# An antibody Fv against a MoaD/ThiS family protein

A loop tryptophan is the most distinctive residue of this site on a MoaD/ThiS family protein from Pseudomonadota. The surface around it mixes hydrophobic strand residues with polar and acidic ones.

Target: MSGTIELRAFMGLTDVFKERQWTNPTFFPLDQEVTGAELMAQLDIPMARVEVIFINRLAIAADDAVIQPGDRVALVPPGVPGPHRYLLGFKNRKD

Starting Fv: VH: EVQLQQSGAELVRPGASVKLSCTTSGFSIIYLPIHWVKQRPEQGLEWIGRLKPLVNTIKYDPKFQGKATITVDTSSNTAYLHLSSLTSEDTAVYYCDGSKLFSTITYWGPGTSVTVSS VL: DIVMTQSPSSLTVTTGEKVTMTCKSSQSLLFSPRGKYKLTWYQQKPGQSPKLLIYWASTRASGVPDRFTGSGSGTDFTLSISGVQAEDLAVYYCQNDQYIPYTFGAGTKLELK

Folding the sequences together gives this model.
Amino acid sequence: MSGTIELRAFMGLTDVFKERQWTNPTFFPLDQEVTGAELMAQLDIPMARVEVIFINRLAIAADDAVIQPGDRVALVPPGVPGPHRYLLGFKNRKD
Amino acid sequence: EVQLQQSGAELVRPGASVKLSCTTSGFSIIYLPIHWVKQRPEQGLEWIGRLKPLVNTIKYDPKFQGKATITVDTSSNTAYLHLSSLTSEDTAVYYCDGSKLFSTITYWGPGTSVTVSS
Amino acid sequence: DIVMTQSPSSLTVTTGEKVTMTCKSSQSLLFSPRGKYKLTWYQQKPGQSPKLLIYWASTRASGVPDRFTGSGSGTDFTLSISGVQAEDLAVYYCQNDQYIPYTFGAGTKLELK
Repeated sequence: MSGTIELRAFMGLTDVFKERQWTNPTFFPLDQEVTGAELMAQLDIPMARVEVIFINRLAIAADDAVIQPGDRVALVPPGVPGPHRYLLGFKNRKD
Repeated sequence: EVQLQQSGAELVRPGASVKLSCTTSGFSIIYLPIHWVKQRPEQGLEWIGRLKPLVNTIKYDPKFQGKATITVDTSSNTAYLHLSSLTSEDTAVYYCDGSKLFSTITYWGPGTSVTVSS
Repeated sequence: DIVMTQSPSSLTVTTGEKVTMTCKSSQSLLFSPRGKYKLTWYQQKPGQSPKLLIYWASTRASGVPDRFTGSGSGTDFTLSISGVQAEDLAVYYCQNDQYIPYTFGAGTKLELK
């Protein structure tokens, strides 16, 4: 059982990783379930900079995300075009 | 198991500076946010500030800005609290406490006594 | 700037009694994503470091006896000890863990009669 998560940044969020001298993906310990909000707060990433979180290739709205130890997590910023958001499987695609 | 060790007692004169250390074992300090807490004799606890080494951020209670400076040496798993321009009001026990990133469970150091004597 | 107000400042009790102490914050400590309050209780015995007792207002830390119960919501929180024992003699502090600065209450001292 892995007590870590894999974290990847997309698009403009990659600059955050570069500034911190993190690899993309980067890995860090996680011993228990955390919400997307907790993840962002602990990483000092404003919620406004992330619209969708991919967890093990499944797209979930950042506000609804729950991350488990061992998950592969990707952060996606706002601005994905509306029609393509549906194809990407955004959970809260409605207005 | 995470353990925090703190440097020994300090007896210093007013106007001097002191640098206190907090060394972690059993877990890398990179993933262990460190808080510093002051407790004056016969008084309660005051939060000084927090360091997050992973994201290299530090936050202070405004009361301690200019008095306290928090730093870290990740290669030695050691956080530091620097106190400047010491007065009798700085006489206290200074604790470090830490929690793993994304955790609410805290580990406390034994505290370092600082006595400012004129 | 969250002010944490604890009362009473001290309690003198006999072993086996139930005690209750309160902690009031000047603002709600709600953490909306979990629907829980970031209010933490610590126990500090004489000559020792503080030890974690209760977090999320009501969750006991590992190894904390069942006689300790945290409760409350919004701005009003309570720590109760059912059947106080000699080893419970300490000062109890609440802390705001929601908003920087993470302020502590002034403490409630529990003493034996």

All structures and binding outcomes here come from computational prediction, not experiment. Numbering is sequential along each chain; binder residues carry VH or VL, and all others belong to the target.

The starting design is the first lead. Its CDR-H1 meets the strand at Phe28 and Pro29, CDR-H2 spans Trp22 to Asp44, CDR-H3 lies between strand and helix, and CDR-L1 approaches Glu38.

## VH V55A + VL P33T

This candidate is predicted to be harmful. In CDR-H2, VH Val55 touches Arg20, Trp22, Leu43 and Asp44, whereas alanine reaches only Asp44. VL Thr33 keeps proline's contact with Ala37 and adds Thr35. Lost hydrophobic packing is the likelier cause, though neither substitution is isolated.

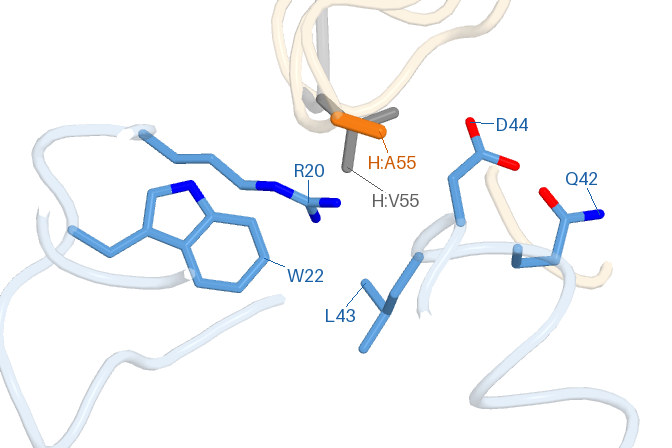
VH V55A near Arg20, Trp22, Leu43 and Asp44, with the old side chain gray, the new one orange and target residues blue. Only one of the repeated predictions is pictured each time, with dashes for its possible hydrogen bonds; the text counts only contacts that most of the models share.

## VH L101S + F102W

The pair is predicted to be very harmful, and no reliable binding pose emerges. In the current lead's CDR-H3, VH Leu101 rests against Gln42, while VH Phe102 sits among Phe28, Leu30, Val34, Leu39 and Gln42. Tryptophan may overfill this largely hydrophobic pocket, and serine offers less packing surface.

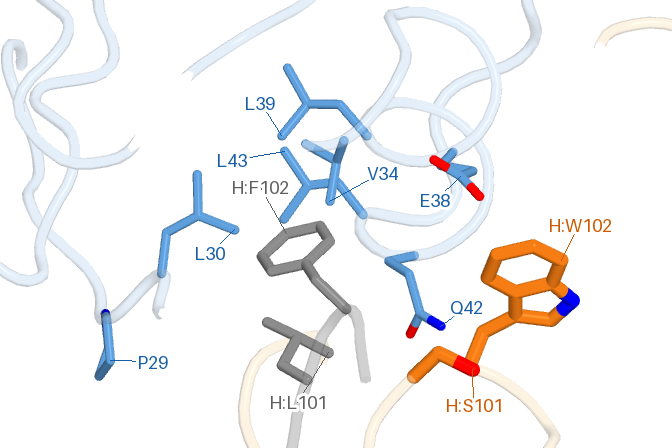
VH L101S + F102W laid onto the lead's pose, near Leu30, Val34, Leu39 and Gln42.

## VH L54V + F102N

These substitutions are predicted to be harmful. VH Val54 trades leucine's Trp22 contact for Pro29, keeping Phe28. VH Asn102 retains the backbone hydrogen bond to Gln32 but none of the ring's packing, suggesting that a small amide fills the pocket poorly.

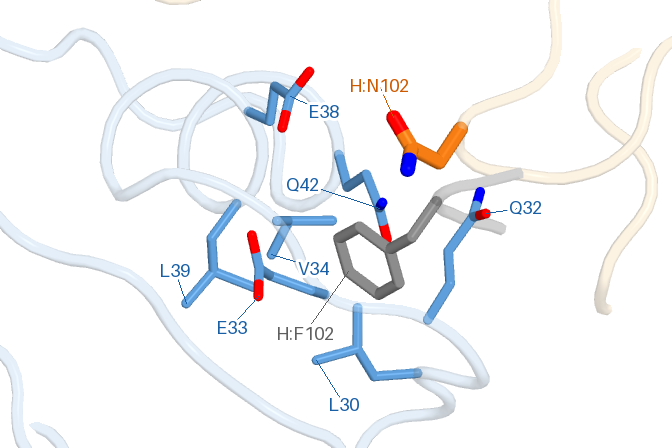
VH F102N near Leu30, Gln32, Val34 and Leu39.

## VL R34S

Serine here is predicted to be harmless, with no clear gain. VL Arg34 forms a salt bridge with Glu38 and a hydrogen bond to the Glu33 backbone; serine makes no lasting contact. Water may compete well for those polar partners, leaving little net contribution. The current lead stays.

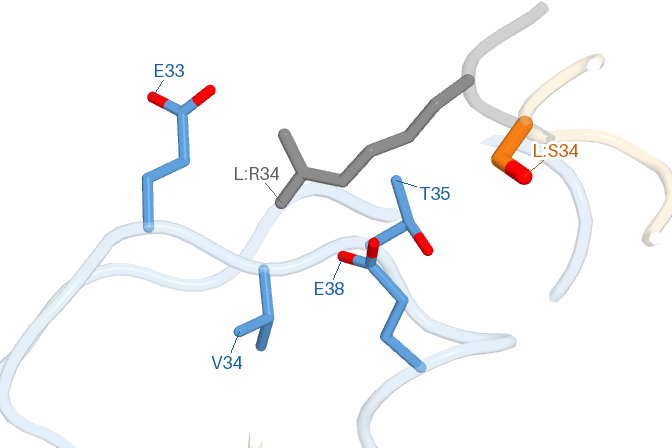
VL R34S near Glu33 and Glu38.

## VH Y31Q + VL P33Y

The prediction is very harmful, with the Fv's placement uncertain. Glutamine removes the VH Tyr31 ring from Phe28 and Pro29, while tyrosine replaces the compact, rigid VL Pro33 beside Ala37. Lost packing or crowding could be responsible.

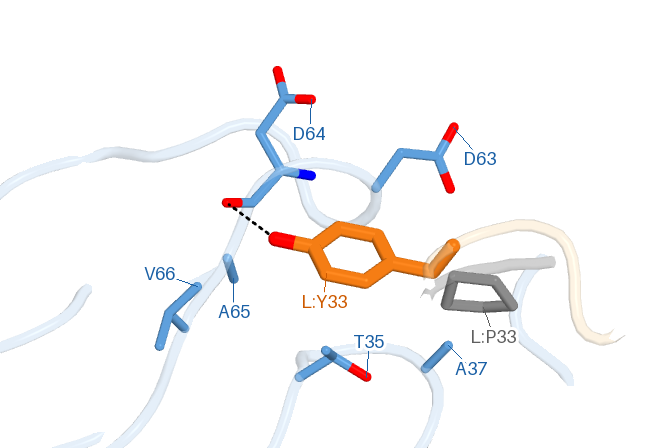
VL P33Y near Thr35 and Ala37.

## VH F27G + F102K

This combination is predicted to be very harmful and yields no dependable pose. Lysine would bring a charge into the pocket that VH Phe102 fills. VH Phe27 has no persistent target contact, but glycine could loosen its loop, CDR-H1.

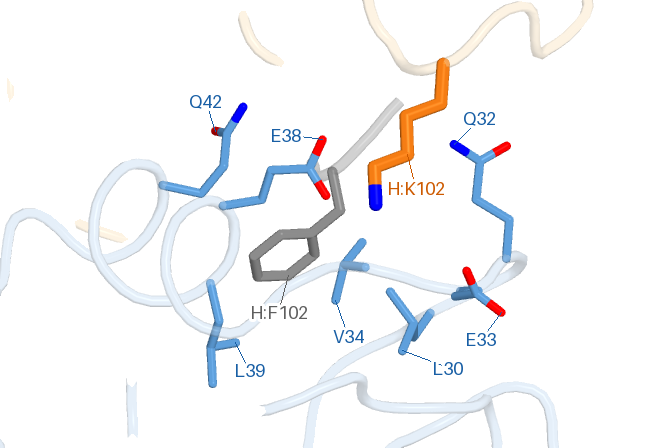
VH F102K laid onto the lead's pose, near Leu30, Val34 and Leu39.

## VH V55G

Glycine alone is predicted to be very harmful, leaving the binding mode unresolved. It removes the side chain lying against Trp22 and Leu43 and adds backbone flexibility. Together with the alanine candidate, this suggests that the position needs hydrophobic bulk.

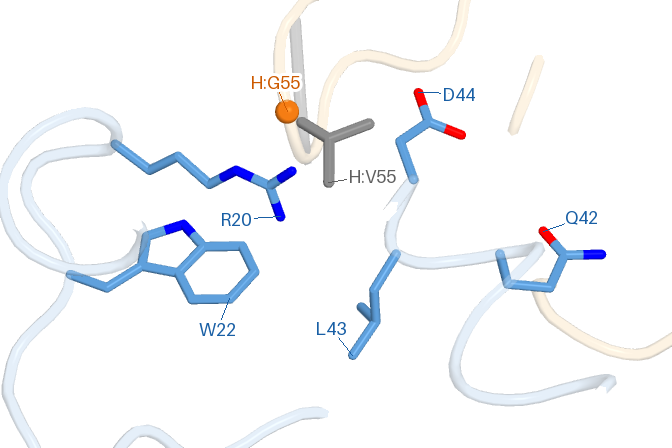
VH V55G laid onto the lead's pose, near Arg20, Trp22 and Leu43.

## VH K52I

This substitution is predicted to be harmless but does not displace the current lead. VH Lys52 pairs with Asp44 and hydrogen-bonds to the Ala41 and Gln42 backbone; isoleucine simply leans on Gln42. VH Thr57 also loses its hydrogen bond to Asp44, while the VH Phe102 backbone gains one to Gln42. The new contacts may offset the losses.

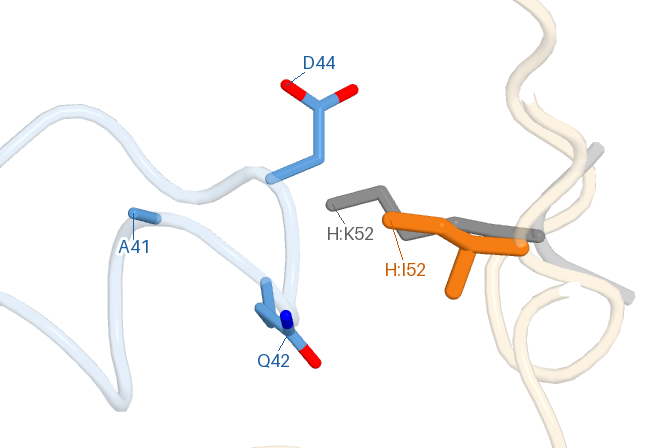
VH K52I near Ala41, Gln42 and Asp44.

## VH L54M + T57N

Together these are predicted to be very harmful, and no convincing pose remains. Methionine replaces the leucine touching Trp22 and Phe28, and asparagine replaces the threonine bonded to Asp44. Both changes look chemically mild, and the contacts do not explain so large an effect.

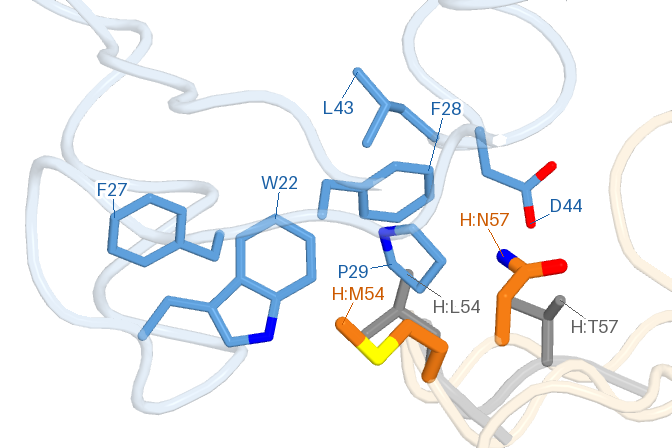
VH L54M + T57N near Trp22, Phe28 and Asp44.

## VH T57I

Isoleucine is predicted to be harmful. It touches Asp44 but lacks threonine's hydrogen-bonding hydroxyl. Since K52I loses that bond without penalty, the cost may come from pressing a larger nonpolar group against the carboxylate.

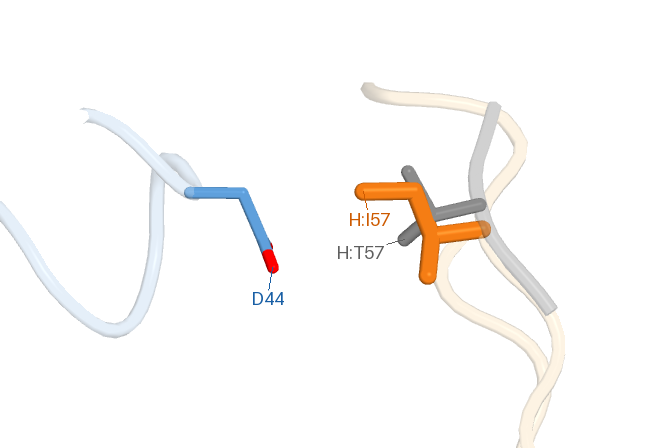
VH T57I beside Asp44.

## VH Y31L + L54M

The pair is predicted to be helpful and becomes the current lead. VH Leu31 keeps Pro29 but releases Phe28, while VH Met54 moves from leucine's contacts with Trp22 and Phe28 to Phe28 and Pro29. A smaller neighbor may let flexible methionine settle along the strand, though the credit cannot be divided. Its acceptance here casts suspicion on T57N in the earlier pair.

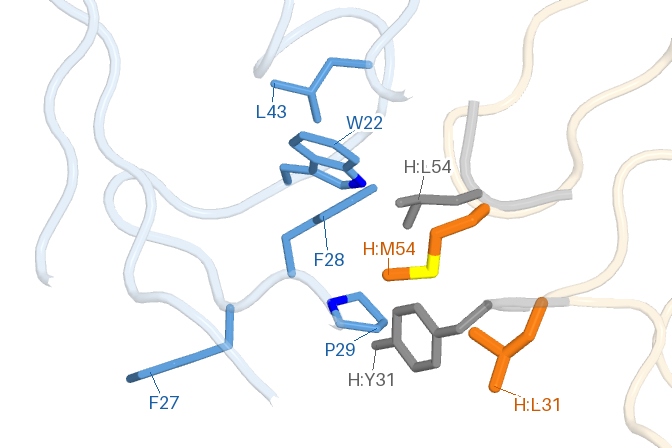
VH Y31L + L54M near Trp22, Phe28 and Pro29.

## VH M54Y

Tyrosine is predicted to be harmful. It keeps Phe28 and gains a hydrogen bond to Gln42, but gives up Pro29. The rigid ring probably follows the strand less closely than methionine does.

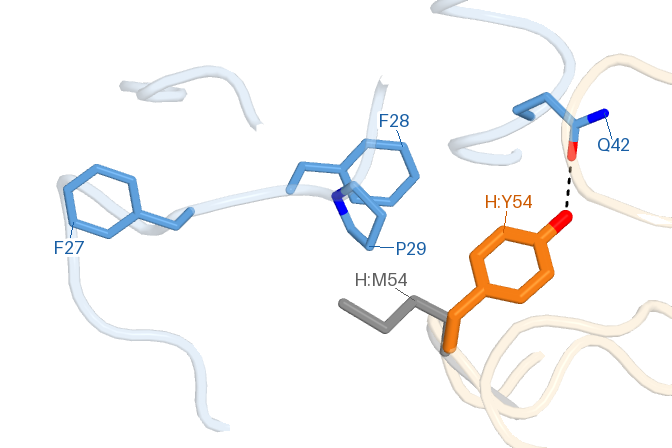
VH M54Y near Phe28, Pro29 and Gln42.

## VH F102Y + VL R34Y

This candidate is predicted to be very harmful. VH Tyr102 hydrogen-bonds to the Pro29 backbone and, through its own backbone, to Gln42, but loses Phe28 and Leu39. VL Tyr34 touches Glu38 without a salt bridge. Because R34S dispenses with that bridge harmlessly, a ring displaced by its hydroxyl at VH 102 is the likelier cause.

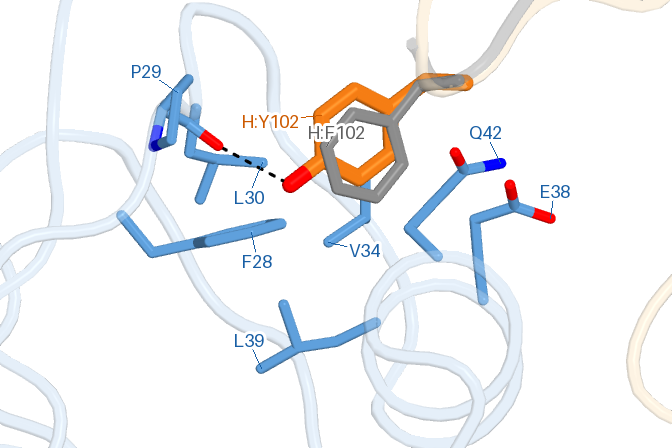
VH F102Y near Phe28, Pro29, Leu39 and Gln42.

## VH T57D + F102H

These changes are predicted to be very harmful, with no trustworthy pose. Aspartate would confront Asp44 with a like charge, and histidine would put a smaller, polar ring in the hydrophobic pocket. Either could be costly.

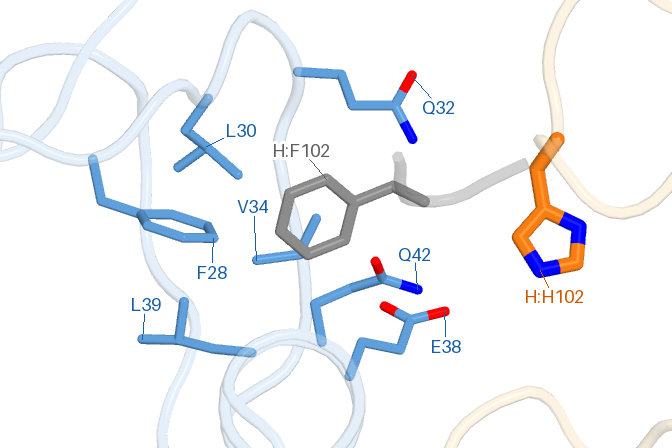
VH F102H laid onto the lead's pose, near Phe28, Leu30, Val34 and Leu39.

## VH N56R

Arginine is predicted to be helpful and joins the current lead. VH Asn56 makes no sustained contact, whereas arginine lies along Arg20 and hydrogen-bonds to its backbone and to Gln21. Its reach apparently extends the interface enough to outweigh the nearby positive charge.

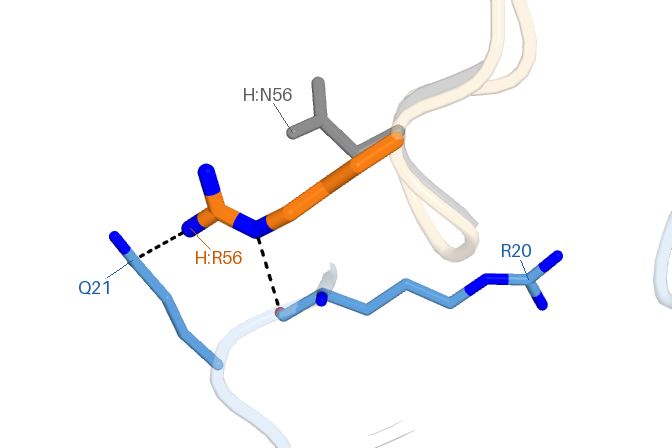
VH N56R near Arg20 and Gln21.

## The final design and the site's preferences

The best design carries VH Y31L + L54M + N56R and is predicted to be a large improvement on the start, with a confidently modelled interface.

Final Fv: VH: EVQLQQSGAELVRPGASVKLSCTTSGFSIILLPIHWVKQRPEQGLEWIGRLKPMVRTIKYDPKFQGKATITVDTSSNTAYLHLSSLTSEDTAVYYCDGSKLFSTITYWGPGTSVTVSS VL: DIVMTQSPSSLTVTTGEKVTMTCKSSQSLLFSPRGKYKLTWYQQKPGQSPKLLIYWASTRASGVPDRFTGSGSGTDFTLSISGVQAEDLAVYYCQNDQYIPYTFGAGTKLELK

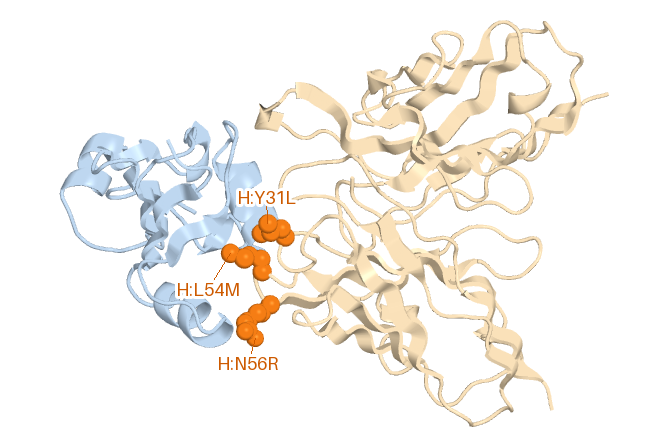
The final complex, with the target pale blue, the binder pale orange and side chains that differ from the start as orange spheres.

The predictions favor a hydrophobic core: VH Phe102 among Phe28, Leu30, Val34 and Leu39, and VH Val55 against Trp22 and Leu43. Every candidate replacing either fares worse, although only VH 55 is varied alone. Along Phe28 and Pro29, the aliphatic pair VH Leu31 and Met54 is preferred.

Around this core, the predictions favor a long hydrogen-bond donor at VH 56 and a small hydroxyl-bearing side chain at VH 57, facing Asp44. The salt bridges of VH Lys52 and VL Arg34 each appear dispensable. The changes to avoid are shrinking VH 55, placing tyrosine at VH 54 or isoleucine at VH 57, and probably adding polarity, charge or bulk at VH 102.